Interface replacements in a minibinder against a Symploca DUF3237 protein

The target was a DUF3237 domain-containing protein from an unclassified Symploca.

Target sequence: MTIVNVGDLICEIEMKFTKVTEYGINLNDLRSGAADIHPSGVRFDFVFDGIVRGSRLNGTITGIDYLYIRPDAQFHTRIYATLTTNDGVNISCLSEGATVQQEGSTLFPIRNKVSFITASPDYEWLNQIQGLSIGMADPGKGVDVKIYEP

Starting binder sequence: MSEAARELEALMERVERAVEELARAGADPEIIRRLAAIYFYLAIMLIELEQRDREDDDRRRRRRRR

This is the structural model for those sequences.
Amino acid sequence: MTIVNVGDLICEIEMKFTKVTEYGINLNDLRSGAADIHPSGVRFDFVFDGIVRGSRLNGTITGIDYLYIRPDAQFHTRIYATLTTNDGVNISCLSEGATVQQEGSTLFPIRNKVSFITASPDYEWLNQIQGLSIGMADPGKGVDVKIYEP
Amino acid sequence: MSEAARELEALMERVERAVEELARAGADPEIIRRLAAIYFYLAIMLIELEQRDREDDDRRRRRRRR
């Protein structure tokens, strides 16, 4: 018998960024004395890969964060990823959230919604989940998150 | 990791420490924000540099096979 609580841990993910695409802003823009965000905002694509560990979900993950930084410095993440289980099943992952750089720090807190899509019978229980991804991103070191089923 | 990537990583560590020290000292939040933005852009450069290093290594491996 299952008792519904605040949430169960689905997996932990450690990710590294492997490629970035810039859309018109770089360190040269900082030298102007206005390292400020363009009035239209700023866009980056961050390609990543990582390792997924959990009791029910294990494997690797690859994806892209189509990051948008608002003119007020709020970071909006939109992540499309493929989770490939150790037994070879592909699971589509979508993750979305907003963050701002933690005060006095280089870190970004992560609180994202996460959803999963797969037709594979062993993993279709994921299709019913509205997940929460909670953790920290360090742009220079990588990202560590835990995904919960609330 | 190339020597350039190691030097960039070391610079980023110094910037990270400066952000933390200034925050503890209660420095102007705008100065801290700008320094943290510099760290973010240096991280982007490190990702690009490491990507190029991987691409260079791949080309070297292909050439050795002749």
């Amino acid at each position: 018998m299952t008792i519904v609580n605040v949430g169960d841990l689905i997996c932990e993910i450690e990710m590294k960024f492997t490629k970035v695409t810039e859309y018109g802003i770089n360190l040269n823009d900082l030298r102007s004395g206005a390292a400020d965000i363009h009035p239209s905002g700023v866009r980056f694509d961050f390609v990543f890969d990582g390792i997924v560990r959990g009791s029910r979900l294990n494997g690797t993950i690859t994806g892209i964060d189509y990051l948008y930084i608002r003119p007020d410095a709020q970071f909006h993440t939109r992540i499309y990823a493929t989770l490939t289980t150790n037994d070879g099943v592909n699971i589509s992952c979508l993750s979305e959230g907003a963050t701002v750089q933690q005060e006095g720090s280089t870190l970004f807190p992560i609180r994202n919604k996460v959803s999963f899509i797969t037709a594979s019978p062993d993993y279709e229980w994921l299709n019913q989940i509205q997940g929460l991804s909670i953790g920290m991103a360090d742009p220079g070191k990588g990202v560590d998150v835990k995904i919960y089923e609330p | 990791m190339s020597e350039a990537a190691r030097e960039l990583e070391a610079l980023m560590e110094r910037v990270e420490r400066a952000v933390e020290e200034l925050a503890r000292a209660g420095a102007d939040p705008e100065i801290i924000r700008r320094l943290a933005a510099i760290y973010f852009y240096l991280a982007i450069m490190l990702i690009e540099l490491e990507q190029r290093d991987r691409e260079d290594d791949d080309r070297r491996r292909r050439r050795r096979r002749r």

All structures and effects on binding were computed, not measured, and reflect how a prediction model rated each interface.

1. The binder received E20G and A43K. Glu20, in its first helix, had grazed target Gly104, while Ala43, in its second, had rested against target loop residue Pro139. The mutant was far inferior by the score and could not be placed reliably. Lysine may have been too bulky beside Pro139, and glycine may have destabilized the helix.

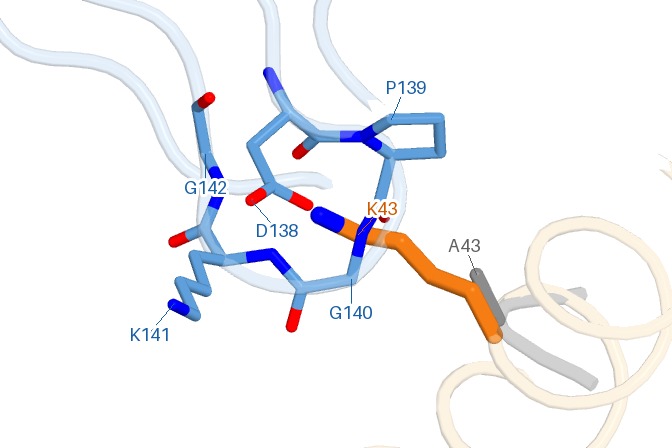
A43K overlaid on the earlier pose near target Asp138 to Gly142, with the old side chain gray, the new one orange and target residues blue. The close-ups each come from a single predicted structure, whose polar contacts are dashed; the description keeps to bonds found in a majority of the models.

2. E20K changed the same peripheral binder residue, and A37F replaced an alanine lacking steady target contact. The pair was expected to enhance affinity and became the working design. Lys20 remained peripheral, whereas Phe37 reached target Ile37 and Phe75, suggesting that the ring covered unused hydrophobic surface.

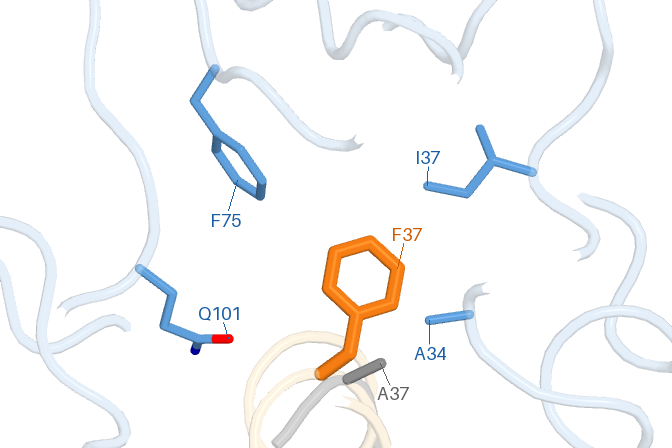
A37F with target Ala34, Ile37, Phe75 and Gln101.

3. V15I, I38E and E48K were combined. Binder Val15 and Ile38 had no stable target partners, and Glu48 lay against target Val20, near the like-charged Glu22. This mutant was predicted to bind more tightly, and all three replacements were kept. Ile15 still made no steady contact, but Glu38 formed a salt bridge with target Arg31, as did Lys48 with target Glu22. Better charge matching probably helped.

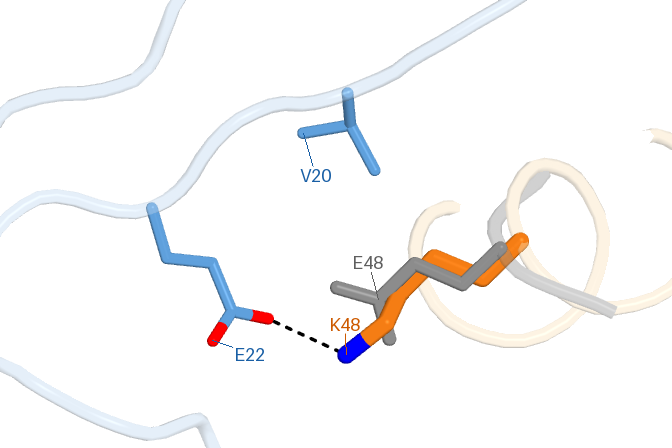
E48K with target Val20 and Glu22.

4. P29H and A43I altered binder residues that skimmed target Glu103 and contacted target Pro139, respectively. Affinity was expected to fall sharply. His29 hydrogen-bonded to target Glu103 and Ile43 touched target Pro139 and Gly140, but binder Tyr39 lost its packing along that loop. As with lysine, a larger residue at 43 may have crowded the site.

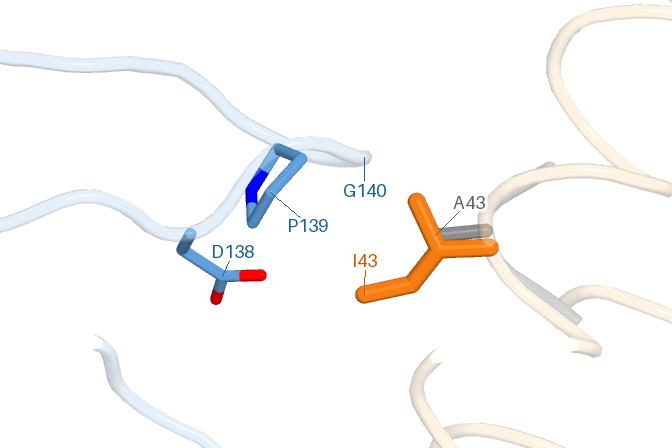
A43I with target Asp138, Pro139 and Gly140.

5. V19E and E38D replaced the binder valine lying along the target's Gly104–Thr106 loop and the glutamate paired with target Arg31. The score placed this mutant below the working design. Glu19 hydrogen-bonded to the target Ser105 backbone but left Thr106, while Asp38 kept the salt bridge without the accompanying packing. The polar contacts apparently did not compensate for a looser fit.

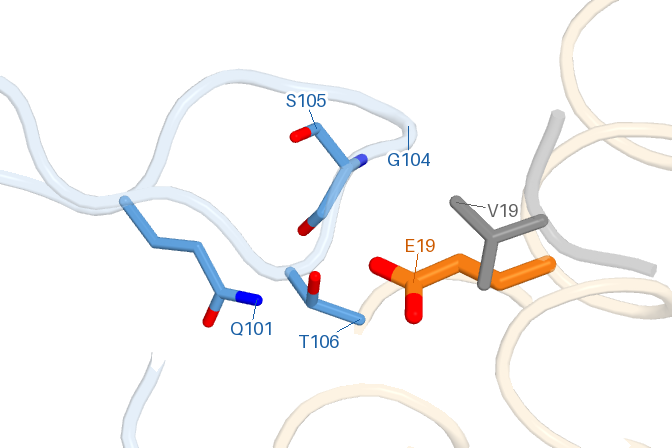
V19E with target Gln101 and Gly104 to Thr106.

6. V19Y, Y41W and M45Y enlarged three binder residues. Val19 had contacted the target's Gly104–Thr106 loop, Tyr41 had met target helix residues Leu27 and Arg31, and Met45 had brushed that leucine. Predicted binding was much weaker. Tyr19 hydrogen-bonded to target Thr106, Trp41 shifted to target Ile25, Leu30 and Phe44, and Tyr45 met target Leu27. However, binder Glu38 lost its salt bridge, perhaps displaced by the added bulk.

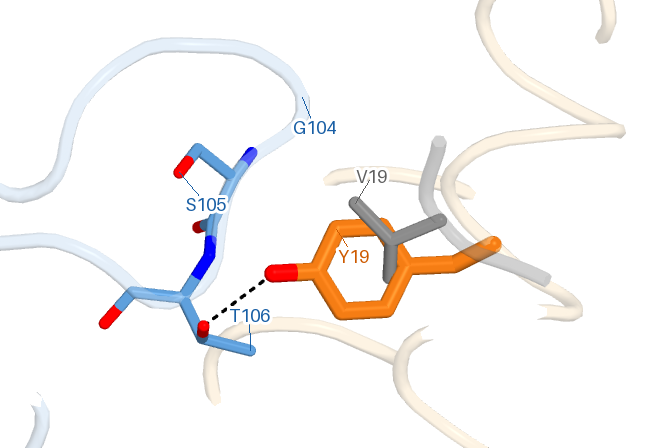
V19Y with target Gly104, Ser105 and Thr106.

7. The next mutant carried V19L, I32V and I47V. Binder Val19 had lined the same loop, Ile32 had grazed target Gly104, and Ile47 had spanned target strand residues Phe17 to Val20 and Phe46. It was inferior by the score. Val32 stayed marginal, Leu19 only skimmed the loop, Val47 fell short of target Phe46, and the Glu38 bridge to target Arg31 disappeared. Even conservative replacements seemed to loosen the interface.

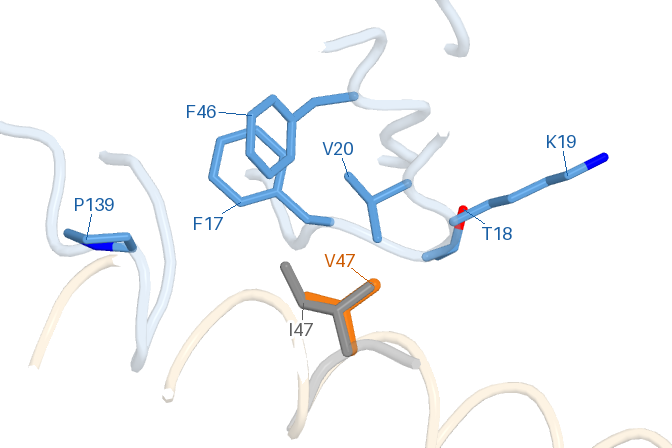
I47V with target Phe17 to Val20, Phe46 and Pro139.

8. Y41E accompanied I47V, replacing the binder ring beside target Leu27 and Arg31 and the isoleucine that reached target Phe46. A large reduction in affinity was expected, and no dependable binding arrangement emerged. Because Val47 had previously allowed one, a charge near the target's helix leucines was the likelier cause.

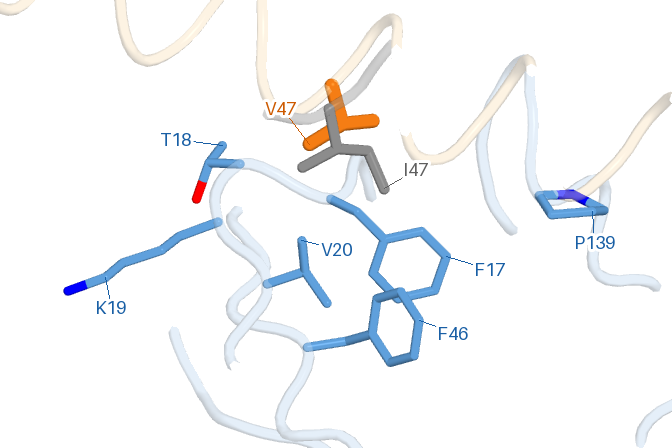
I47V overlaid on the earlier pose with target Phe17 to Val20, Phe46 and Pro139.

9. A36Q and F40Y were tested together. Binder Ala36 had touched target Thr106 and made a backbone hydrogen bond to Gln101; Phe40 had sat among target Phe46, Ile69, Phe75, Phe108 and Pro139. The mutant was predicted to bind more weakly. Gln36 hydrogen-bonded to the backbone of target Gln102 and Ser105, but Tyr40 traded target Phe46 and Ile69 for Leu30. Its hydroxyl may have suited this nonpolar pocket poorly.

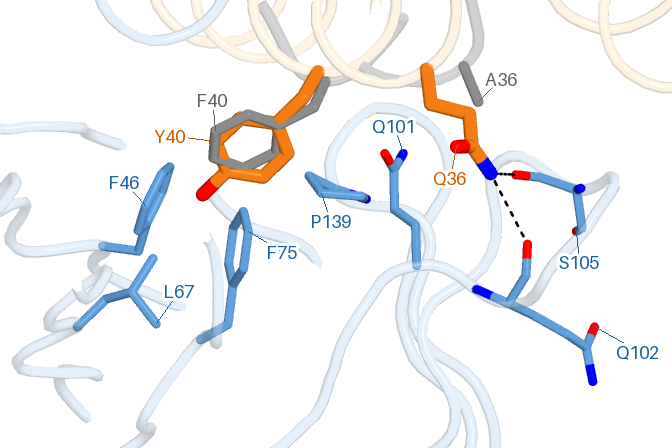
F40Y and A36Q with target Phe46, Phe75, Gln101, Ser105 and Pro139.

10. F37H and I44E changed binder Phe37, then against target Leu30 and Phe75, and Ile44, which contacted target Val20, Leu27, Phe44 and Phe46. By the score the result was greatly inferior, and its placement was uncertain. Burying a carboxylate among those hydrophobic residues was probably costly, although histidine may have contributed.

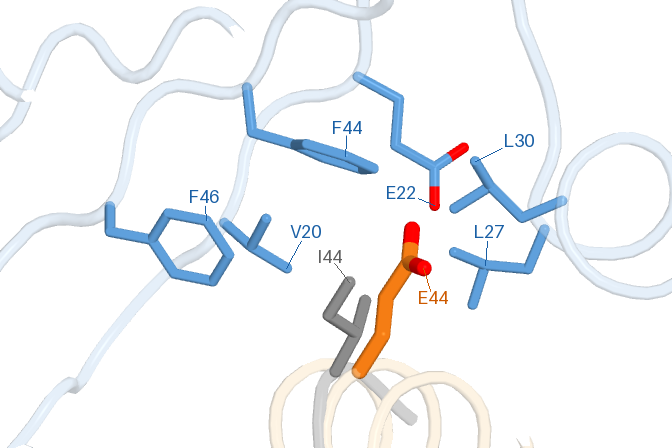
I44E overlaid on the earlier pose with target Val20, Glu22, Leu27, Phe44 and Phe46.

11. E38P, F40M and K48M replaced the binder's partners for target Arg31, the aromatic pocket and Glu22, respectively. They were expected to reduce affinity greatly. Pro38 had no steady partner, Met40 retained only target Phe75 and Pro139, and Met48 touched target Val20 and Glu22 without charge pairing. Lost salt bridges, an underfilled pocket and a proline within the helix could each have mattered.

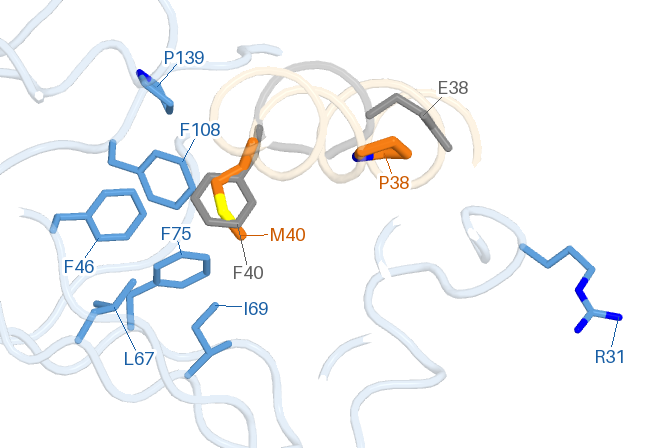
F40M and E38P with target Arg31, Phe46, Ile69, Phe75, Phe108 and Pro139.

12. In R33M and K48R, the original binder residues had brushed target Gln101 and paired with target Glu22, respectively. The mutant was predicted to bind far more weakly. Met33 remained marginal and Arg48 preserved the salt bridge, though binder Phe40 lost target Phe108. These modest shifts did not explain so large a decline.

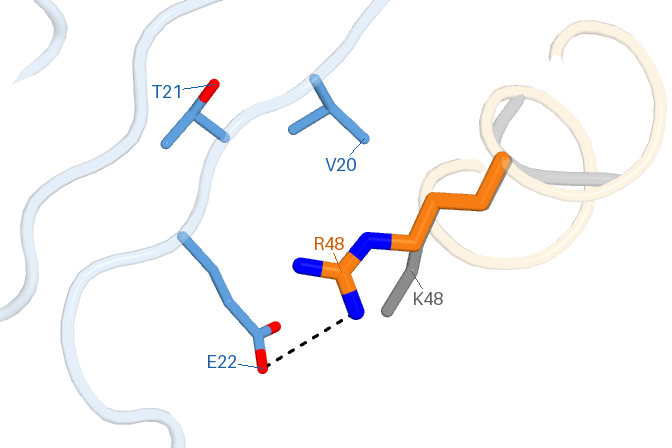
K48R with target Val20, Thr21 and Glu22.

13. I32L altered the binder's light contact with target Gly104, and R54N replaced an arginine hydrogen-bonded to the target Thr18 backbone. This pair proved inferior by the score. Leu32 stayed peripheral, and Asn54 had no lasting partner, presumably being too short. Binder contacts from Ala36 to target Gln101 and from Phe40 to target Phe108 also lapsed.

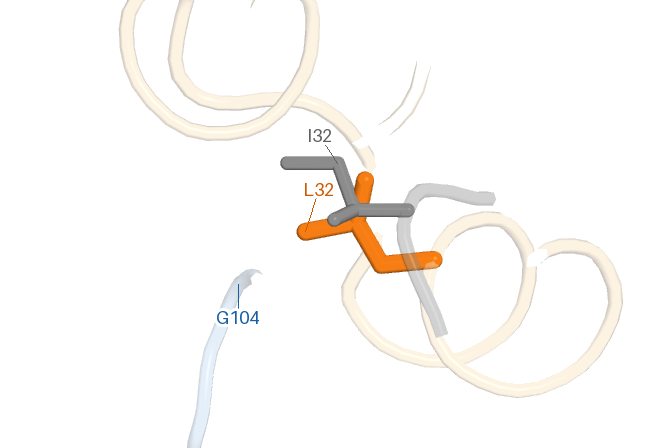
I32L with target Gly104.

14. E16A and Y41I followed. Binder Glu16 had paired with target Lys141 while lying near the like-charged Asp138, and Tyr41 had contacted target Leu27 and Arg31. Tighter binding was predicted, and the mutant became the working design. Ala16 merely brushed target Thr106. Ile41 added target Leu30, while binder Leu42 gained target Arg31 and Met45 gained target Leu27 and Asn28. A closer fit to the target helix, relief of repulsion, or both could have been responsible.

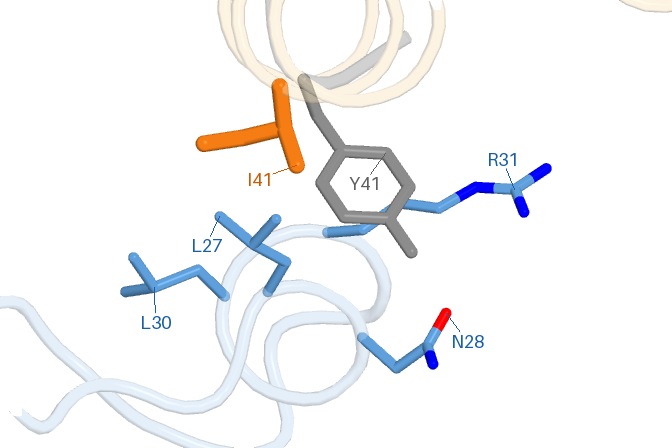
Y41I with target Leu27, Asn28, Leu30 and Arg31.

15. F37Y and F40L replaced binder Phe37, now making a backbone hydrogen bond to target Gln101, and the pocket-filling Phe40. Reduced affinity was expected. Tyr37 met target Leu30, while Leu40 kept target Phe75, Phe108 and Pro139 but lost Phe44, Phe46 and Ile69. Leucine probably filled the pocket less completely.

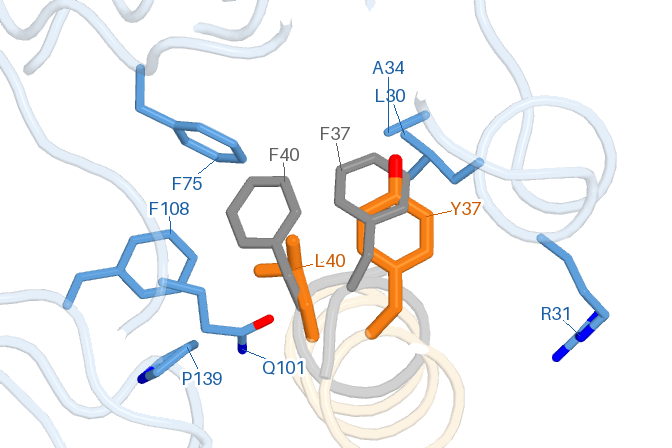
F40L and F37Y with target Leu30, Phe75, Gln101, Phe108 and Pro139.

16. P29A and I44K changed the binder proline skimming target Glu103 and the isoleucine amid target Val20, Leu27, Phe44 and Phe46. The mutant was much inferior by the score and yielded no trustworthy complex. Together with the earlier glutamate, this suggested that position 44 disfavored either charge.

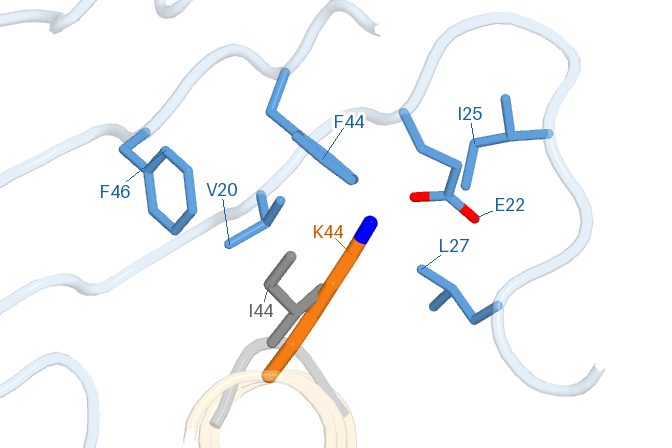
I44K overlaid on the earlier pose with target Val20, Glu22, Leu27, Phe44 and Phe46.

17. A16I and K48T replaced binder Ala16, which grazed target Thr106, and Lys48, which paired with target Glu22 and touched Leu27. Predicted affinity was essentially unchanged, and the working design was retained. Ile16 lightly touched target Thr106 and Lys141, as Thr48 did target Val20 and Glu22. The salt bridge thus appeared dispensable, unless other changes offset its loss.

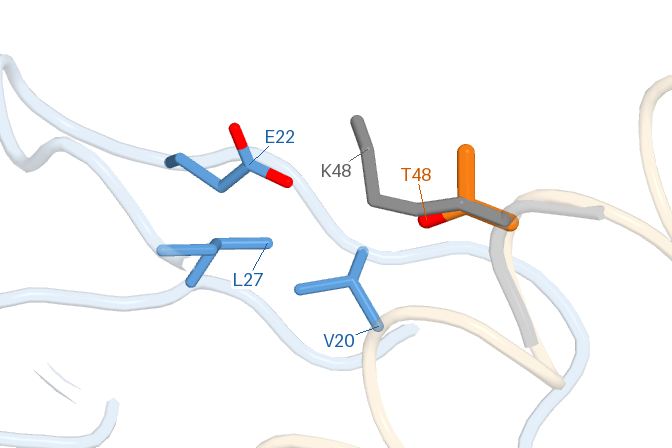
K48T with target Val20, Glu22 and Leu27.

The best design was mutant 14, carrying V15I, E16A, E20K, A37F, I38E, Y41I and E48K. Its interface was modelled confidently, and it was predicted to bind far more tightly than the starting binder.

Final binder sequence: MSEAARELEALMERIARAVKELARAGADPEIIRRLAFEYFILAIMLIKLEQRDREDDDRRRRRRRR

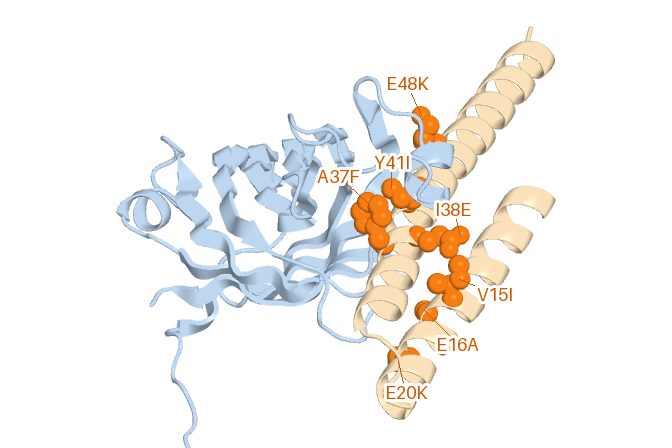
The final complex, with the target pale blue, the binder pale orange and side chains differing from the start as orange spheres.

Because replacements were always combined, preferences at single positions remained inferences. The predictions favored a hydrophobic face on the binder's second helix: Phe40 in the aromatic pocket, Ile44 and Ile47 against the target strands, Ile41 against the target helix, and phenylalanine at 37. Compact residues suited the target loops, with binder Ala43 beside Pro139 and Val19 along Gly104–Thr106. At the rim, the predictions favored binder Glu38 opposite target Arg31, the long Arg54 reaching target Thr18, and a non-acidic residue at 48 near target Glu22, with lysine or threonine faring best. They disfavored charge at binder positions 41 and 44, bulk at 19 and 43, and hydrogen bonds gained at the expense of close packing.